Researcher: The target is an archaeal LysR family transcriptional regulator, possibly just one domain of it: MKLKPKFKLWLEMDGKPIIGEGKADLLMEIYETGSLSAAARNLNISYRHAHEMVSELNERCGMEIIATEVGGASGGGTRLTKKGRKLVESYLAMKDGLENWLESQTI

The starting nanobody, numbered sequentially like the target, is: QVQLQESGGGLVQAGGSLRLSCAVSGIDSDFYSAYWYRQAPGKQRELVAIIFTNGIIMYADSAKGRFTISRDNTKNTVYLQMDNLKPEDTAVYYCNAFYLGRNYWGQGTQVTVSS

The predicted pose of the binder on its target:
């Protein structure tokens, strides 16, 4: 019987959870689509739930991770701020690095 | 757009040292994590070392204690210092940058360690 170890990763600040897999997926969908509603649909969650995730993220970080783009009333968009891009990159990079490191280990 | 170029490989006697460099362009040094991998003839590519954007470093068992990964953010360059080299370290060494879910690879630099 061969078992492969797995892990779950989330990042914390001052003891508070900030970002795990769910929020990272949402941020990447926002990055790729430019739309919170499209991101929610792609992840099969309600718009209200996606909006709550964004609000919690901005609140816990104490800064704007996601912002509405200046545009037109008919087109309004959503984007990651520079800090939002760094946050999701930190999560994705740590997850990828730990996965590769774990595969390099003899268990 | 994104380009990685390794250099510093060559022929060295067992017990010797080499320093590999990886010049990165097209990504700001603040935004990518860097990896060194190696691939010996007839073998699968294997991880050597990781340096994250925040400075955390991880090593594969084969590299621990002998190799040191580092980076110079002002030159956007990643290094692998290899000490106490052994014939089994002979491989093509590849630099890799991980950025927003994508991996970018250099072409590799040959390291050959003679007995």
């Amino acid at each position: 019987m061969k078992l492969k170890p797995k892990f779950k990763l989330w990042l914390e600040m001052d003891g508070k959870p900030i970002i795990g897999e769910g929020k990272a997926d949402l941020l990447m969908e926002i990055y790729e689509t430019g739309s919170l509603s499209a991101a929610a649909r792609n992840l099969n969650i309600s718009y209200r739930h996606a909006h709550e995730m964004v609000s919690e993220l901005n609140e816990r970080c104490g800064m704007e991770i996601i912002a509405t783009e200046v545009g037109g009333a008919s087109g309004g968009g959503t984007r990651l701020t520079k800090k939002g891009r760094k946050l999701v990159e930190s999560y994705l990079a740590m997850k990828d690095g730990l996965e590769n490191w774990l595969e390099s280990q003899t268990i | 757009q994104v380009q990685l170029q390794e250099s510093g490989g060559g022929l060295v006697q067992a017990g010797g040292s080499l320093r590999l460099s990886c010049a990165v362009s097209g990504i700001d040094s603040d935004f990518y994590s860097a990896y060194w991998y190696r691939q010996a003839p007839g073998k699968q590519r294997e991880l050597v070392a990781i340096i994250f954007t925040n400075g955390i470093i991880m090593y594969a068992d084969s590299a621990k204690g002998r190799f040191t990964i580092s980076r110079d953010n002002t030159k956007n360059t990643v290094y692998l210092q290899m000490d106490n080299l052994k014939p089994e370290d002979t491989a093509v060494y590849y630099c890799n940058a991980f950025y927003l879910g994508r991996n970018y690879w250099g072409q590799g630099t040959q390291v050959t360690v003679s007995s």

Modeller: All structures and changes in binding here are computed predictions, not measurements.

Researcher: Take the binder mutations Met58Phe/Leu100Ile. Met58 in CDR2 lies against target Leu98 and Trp101, while Leu100 in CDR3 meets Tyr31 and Glu89, hydrogen-bonding the latter through its backbone. What happens?

Modeller: The mutant is far inferior by the score. Phe58 adds target Gly97, and Ile100 trades packing on Glu89 for Met28. Binder Tyr35 and Leu47 lose contact with target Asn100 and Trp101 respectively, so the new shapes may unsettle their neighbours.

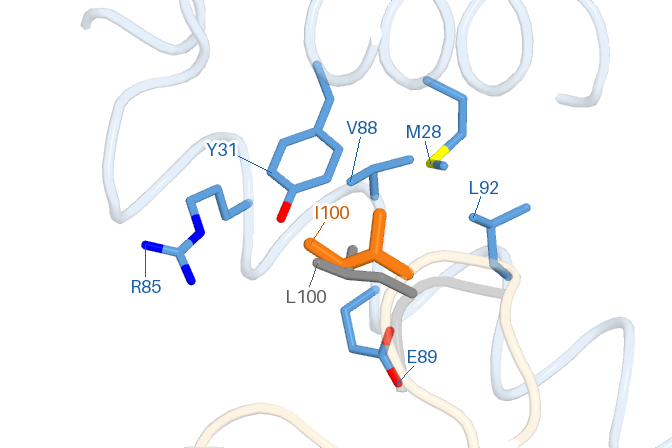
Leu100Ile near target Met28, Tyr31 and Glu89, with the old side chain gray, the new one orange and target residues blue. Here and below, any dashes link polar atoms that lie close in one sampled model; a bond that most other predictions lack is treated as absent in the text.

Researcher: And Gly101Ser/Asn103Leu in CDR3? The originals only graze target Leu92 and Asp96, respectively.

Modeller: By the score, it is far inferior. Both contacts stay marginal. Binder Tyr99 gains target Glu89, but binder Tyr35 stops packing against Gly97 and Asn100, which may be the real cost.

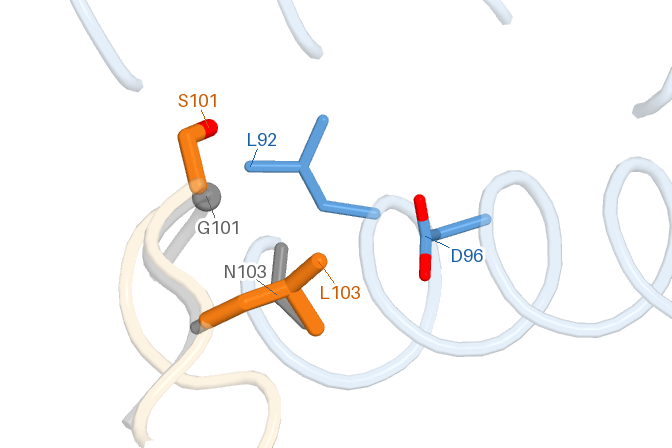
Gly101Ser/Asn103Leu beside target Leu92 and Asp96.

Researcher: What about Tyr59Leu/Gly101Glu? The backbone of Tyr59 in CDR2 hydrogen-bonds target Trp101, and Gly101 brushes Leu92.

Modeller: That one scores as inferior. The hydrogen bond goes, as does binder Leu47's contact with Trp101. Glu101 reaches target Leu92 but sits near Asp25, where like charges probably repel.

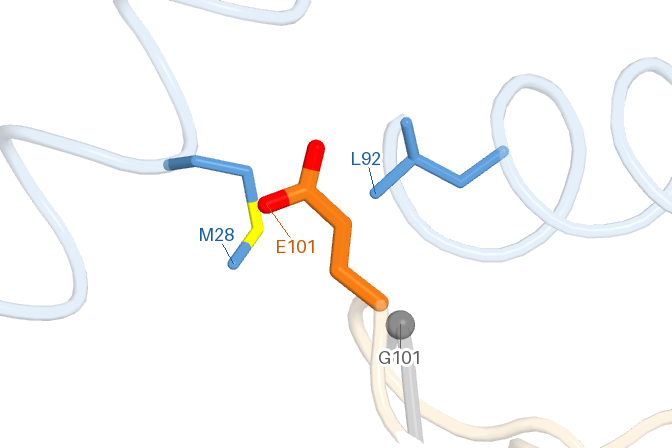
Gly101Glu with target Met28 and Leu92.

Researcher: How does Leu100Phe fare alone, replacing the leucine against target Tyr31 and Glu89?

Modeller: It is about level with the baseline, which stays. The ring keeps those contacts and adds target Met28, Arg85 and Val88. There seems to be room here, but touching more does not itself improve predicted binding.

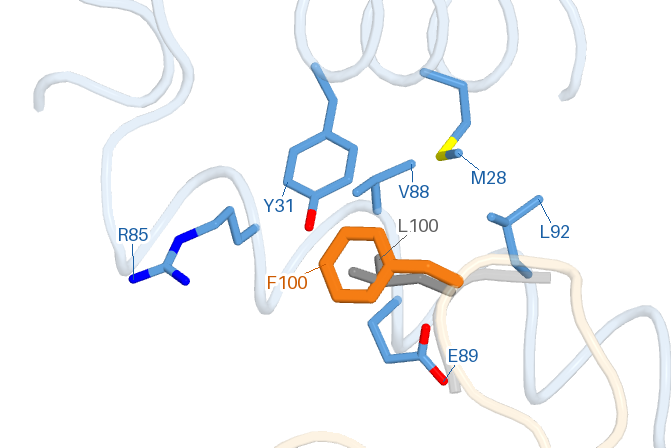
Leu100Phe among target Met28, Tyr31, Arg85, Val88 and Glu89.

Researcher: Tyr35 in CDR1 hydrogen-bonds target Asp96 and the Gly97 backbone, and rests on Gly97 and Asn100. What does Tyr35Lys do?

Modeller: The result is far inferior by the score, with no reliable binding pose. Lysine could in principle pair with Asp96, but its flexible chain probably cannot replace the tyrosine's combination of packing and hydrogen bonds.

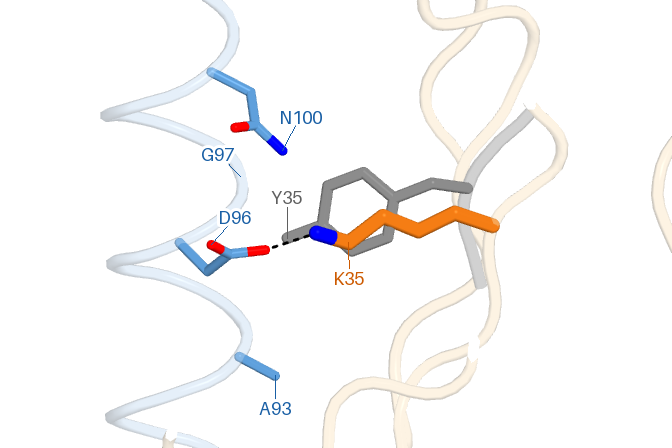
Tyr35Lys near target Asp96, Gly97 and Asn100.

Researcher: Consider Phe52Ala/Phe98Leu. Phe52 in CDR2 covers target Ala93, Met94 and Gly97, and Phe98 in CDR3 covers Leu92, Ala93 and Asp96.

Modeller: Far inferior by the score, and its placement is uncertain. Small residues like Ala93 and Gly97 leave a helix face open to broad rings, so removing both rings likely strips out central packing.

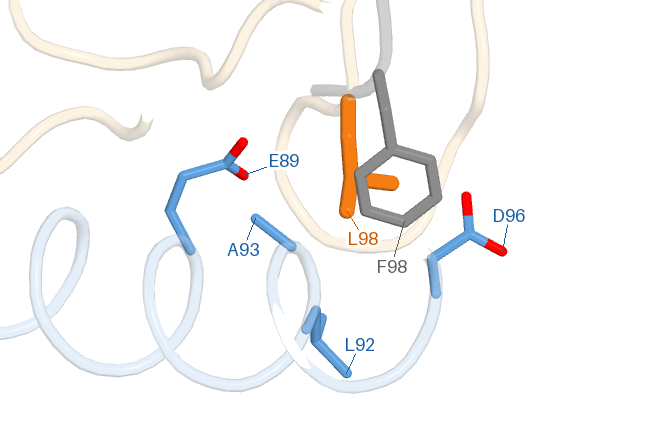
Phe98Leu facing target Leu92, Ala93 and Asp96.

Researcher: And Phe52Asp/Asn54Lys? That changes the same CDR2 ring and nearby Asn54, which skims target Met94.

Modeller: The score rates it far inferior, and no dependable pose emerges. Burying a charge against the nonpolar patch at target Ala93 and Met94 is probably costly, though the lysine may contribute.

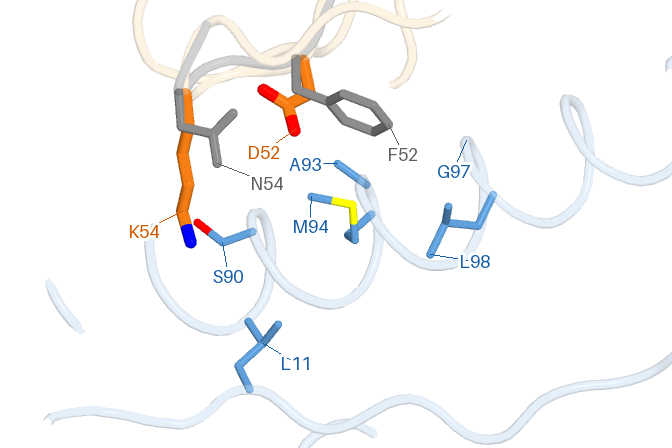
Phe52Asp/Asn54Lys laid onto the baseline pose, near target Ala93, Met94 and Gly97.

Researcher: What of Asp30Tyr/Tyr99Arg? Asp30 in CDR1 forms a salt bridge with target Lys86, and Tyr99 in CDR3 lightly touches Arg85 and Glu89.

Modeller: This mutant is far inferior by the score. Tyr30 finds no lasting contact, Arg99 sits near target Arg85, and binder Phe31 leaves Lys82. This positive patch probably disfavors both losing an acid and gaining a base.

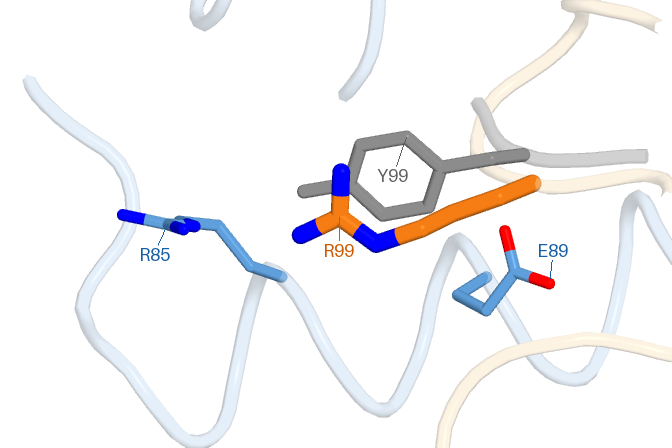
Tyr99Arg beside target Arg85 and Glu89.

Researcher: Then Asn54Met/Leu100Asp, changing the residue that skims target Met94 and the one against Tyr31 and Glu89?

Modeller: It comes out inferior by the score. Met54 remains peripheral. Asp100 keeps target Tyr31 and the backbone hydrogen bond, but puts a negative charge beside Glu89, a likely penalty.

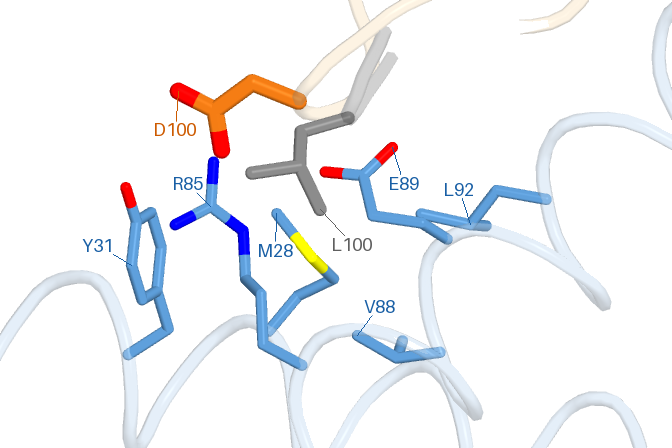
Leu100Asp near target Tyr31 and Glu89.

Researcher: Ile50 in CDR2 rests on target Gly97. How about Ile50Lys?

Modeller: By the score it is far inferior, with no trustworthy pose. The snug site over a glycine probably suits a nonpolar side chain and leaves a charge short of water.

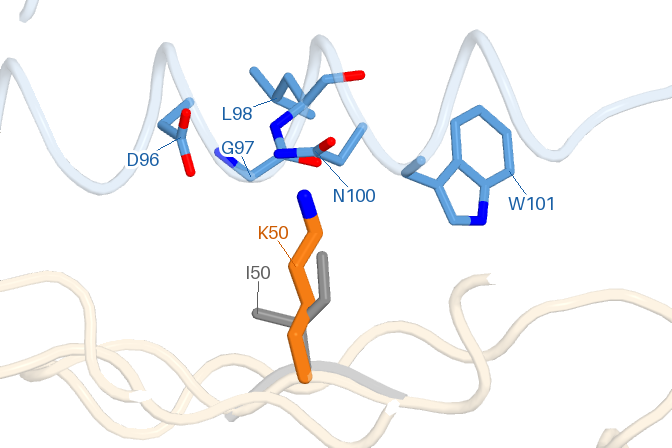
Ile50Lys laid onto the baseline pose, near target Gly97, Leu98 and Trp101.

Researcher: And Phe52Val/Asn54Leu, replacing the ring on target Ala93, Met94 and Gly97 and its neighbour by Met94?

Modeller: The score puts it as inferior, and the pose shifts. Val52 meets target Ser90 and Met94, while Leu54 meets Lys86, Leu87 and Ser90. Binder Asp30 gains a salt bridge to Lys82, but Tyr35 exchanges its hold on Gly97 and Asn100 for a hydrogen bond to the Ala93 backbone. The new contacts apparently cannot repay the old.

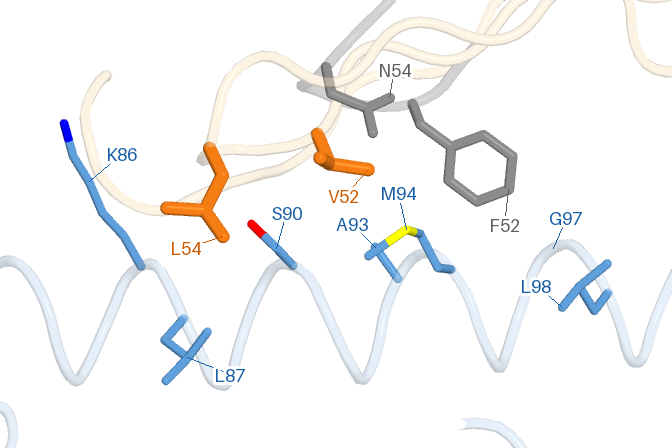
Phe52Val/Asn54Leu near target Lys86, Leu87, Ser90 and Met94.

Researcher: Ser33 in CDR1 just brushes target Glu89 and Ala93. What does Ser33Thr give?

Modeller: A mutant superior by the score, which becomes the baseline. Thr33 touches the same residues just as lightly, so the contacts don't explain the gain.

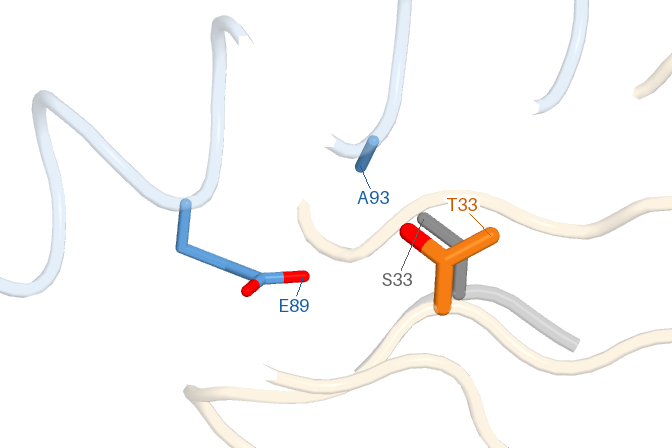
Ser33Thr beside target Glu89 and Ala93.

Researcher: What about Tyr32Phe/Gly101Tyr? Tyr32 in CDR1 grazes target Glu89, and Gly101 grazes Leu92.

Modeller: It is inferior by the score, although Tyr101 settles against target Met28 and Leu92, and binder Tyr99 against Glu89. Phe32 still only grazes. The loop may need glycine's flexibility, or the lost hydroxyl may matter.

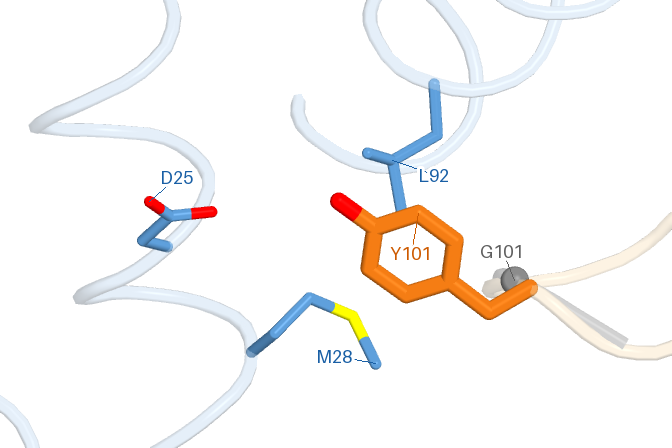
Gly101Tyr near target Asp25, Met28 and Leu92.

Researcher: And Tyr35Met/Tyr59Met? Tyr35 holds target Asp96 and Gly97, while Tyr59 has only slight contact with Trp101 in this baseline.

Modeller: That is far inferior by the score, with no convincing pose. Methionine cannot supply Tyr35's hydrogen bonds, which seems the likelier cause.

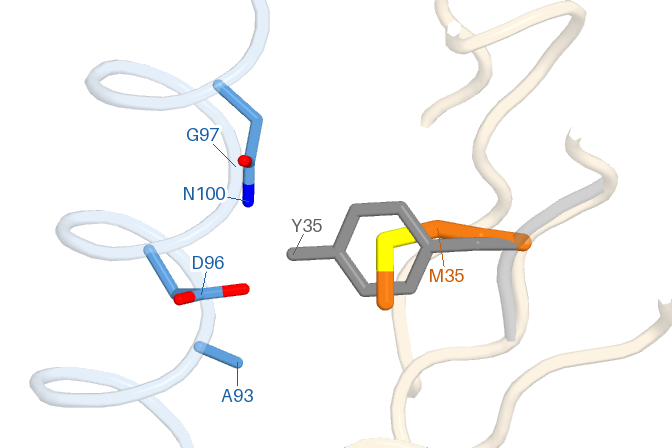
Tyr35Met laid onto the baseline pose, near target Asp96, Gly97 and Asn100.

Researcher: How about Tyr35Asn/Gly101Met, at that same Asp96 and Gly97 site and the glycine by target Leu92?

Modeller: The score again says far inferior. Met101 lies against target Leu92, but Asn35 makes no stable contact. Though polar, it is probably too short to reach Asp96.

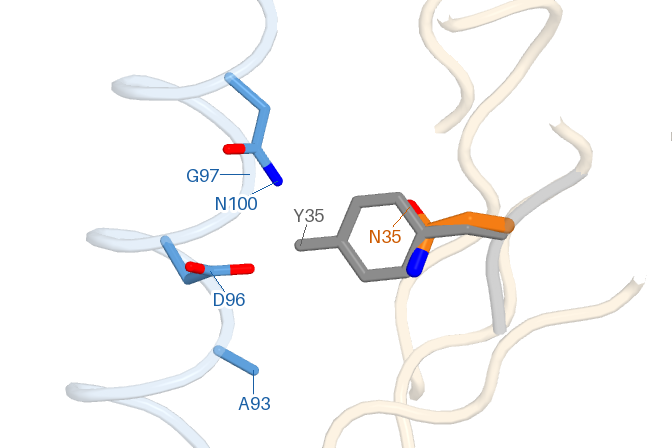
Tyr35Asn opposite target Asp96, Gly97 and Asn100.

Researcher: Take Met58Leu/Leu100Met. Met58 contacts target Leu98 and Trp101, and Leu100 now contacts Met28, Tyr31 and Glu89.

Modeller: Superior by the score, so both mutations join the baseline. Leu58 keeps only target Trp101, Met100 adds Val88 while retaining the backbone bond, and binder Leu47 gains Ser104. Flexible methionine may fit this pocket well, but neither mutation is tested alone.

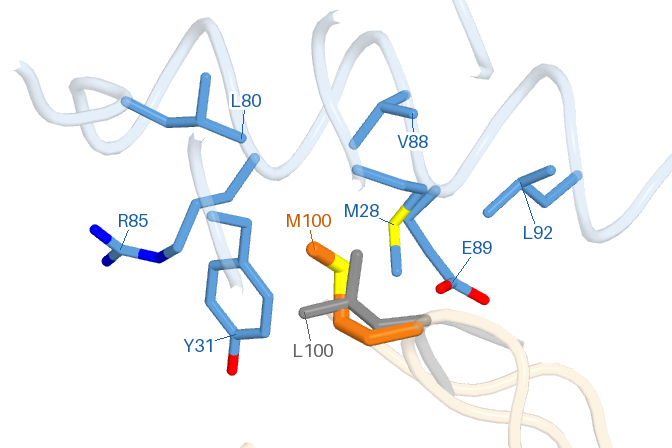
Leu100Met among target Met28, Tyr31, Val88 and Glu89.

Researcher: What does Tyr35Arg do, given the tyrosine's bonds to target Asp96 and Gly97 and its packing on Gly97 and Asn100?

Modeller: The score is essentially unchanged, and the baseline keeps tyrosine. Arg35 forms a salt bridge with target Asp96, binder Leu47 gains Asn100, and binder Tyr59 and Asp61 reach Gln105. Arginine's long reach and flat, hydrogen-bonding tip may compensate where lysine's do not, although the baselines differ.

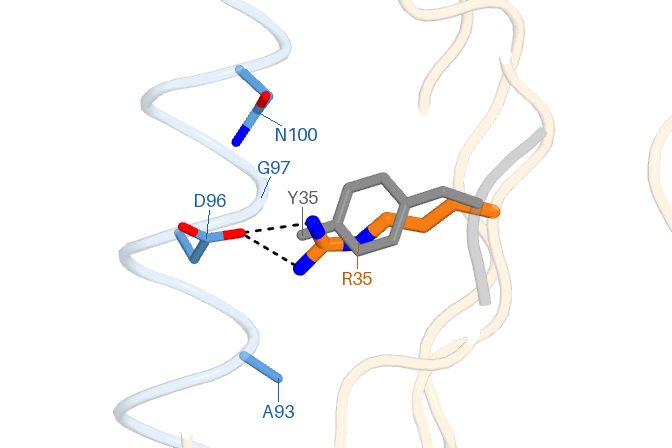
Tyr35Arg near target Asp96, Gly97 and Asn100.

Researcher: And Ile56Ser/Leu58Phe in CDR2? Ile56 skims target Met94, and Leu58 leans on Trp101.

Modeller: This pair is far inferior by the score. Ser56 loses touch and Phe58 hardly meets Trp101. Binder Tyr35, Leu47 and Phe52 lose target Asn100, Ser104 and Gly97, respectively. Both Phe58 mutants disturb their neighbours, suggesting the ring is too bulky, though neither isolates it.

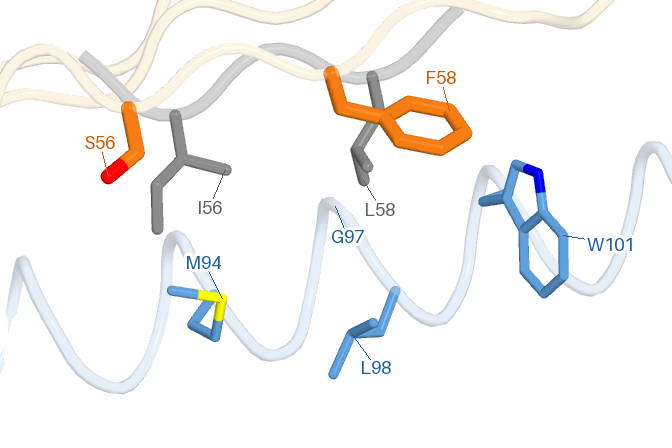
Ile56Ser/Leu58Phe near target Met94, Leu98 and Trp101.

Researcher: What about Thr53Ser/Asn103His? Thr53 in CDR2 has no consistent target contact, and Asn103 grazes Asp96.

Modeller: By the score it is superior, and both mutations are kept. Ser53 hydrogen-bonds target Lys86, and His103 hydrogen-bonds Asp96. Either new bond at the rim could explain the gain.

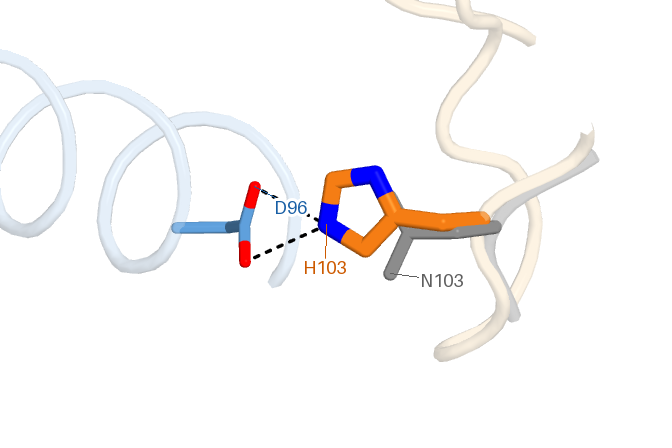
Asn103His beside target Asp96.

Researcher: Which design is best overall?

Modeller: That one, carrying Ser33Thr/Thr53Ser/Met58Leu/Leu100Met/Asn103His. It is far superior to the start by the score, with a confidently predicted interface: QVQLQESGGGLVQAGGSLRLSCAVSGIDSDFYTAYWYRQAPGKQRELVAIIFSNGIILYADSAKGRFTISRDNTKNTVYLQMDNLKPEDTAVYYCNAFYMGRHYWGQGTQVTVSS

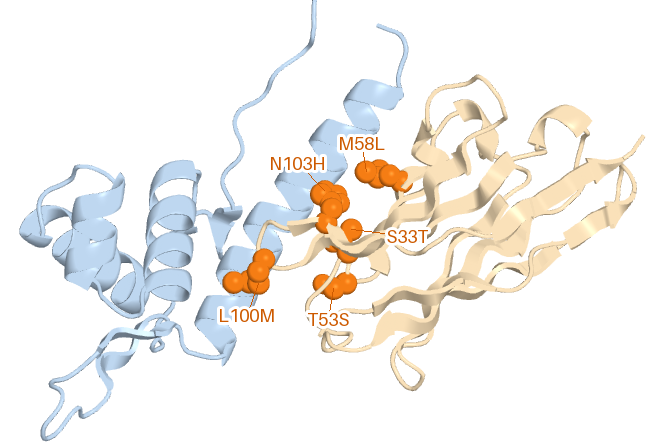
The final complex, with the target pale blue, the binder pale orange and side chains that differ from the start as orange spheres.

Researcher: So what does this target want from a binder?

Modeller: The predictions favor nonpolar cover for the helix face around target Ala93 and Gly97, from binder Ile50 and the rings of Phe52 and Phe98. Binder position 35 needs a long side chain that bonds to target Asp96, with tyrosine or arginine serving.

On the flanks, they favor binder Leu58 against target Trp101, paired with Met100 against Met28, Tyr31, Val88 and Glu89. At the rim, they favor binder Asp30 and Ser53 toward target Lys86, and His103 toward Asp96. Binder Thr33 helps for unclear reasons, and every mutant replacing Gly101 does worse, though always with a second mutation.

The things to avoid appear to be charges at binder positions 50 and 52, smaller replacements for the central phenylalanines, a ring at 58, and like charges beside target Asp25, Arg85 or Glu89.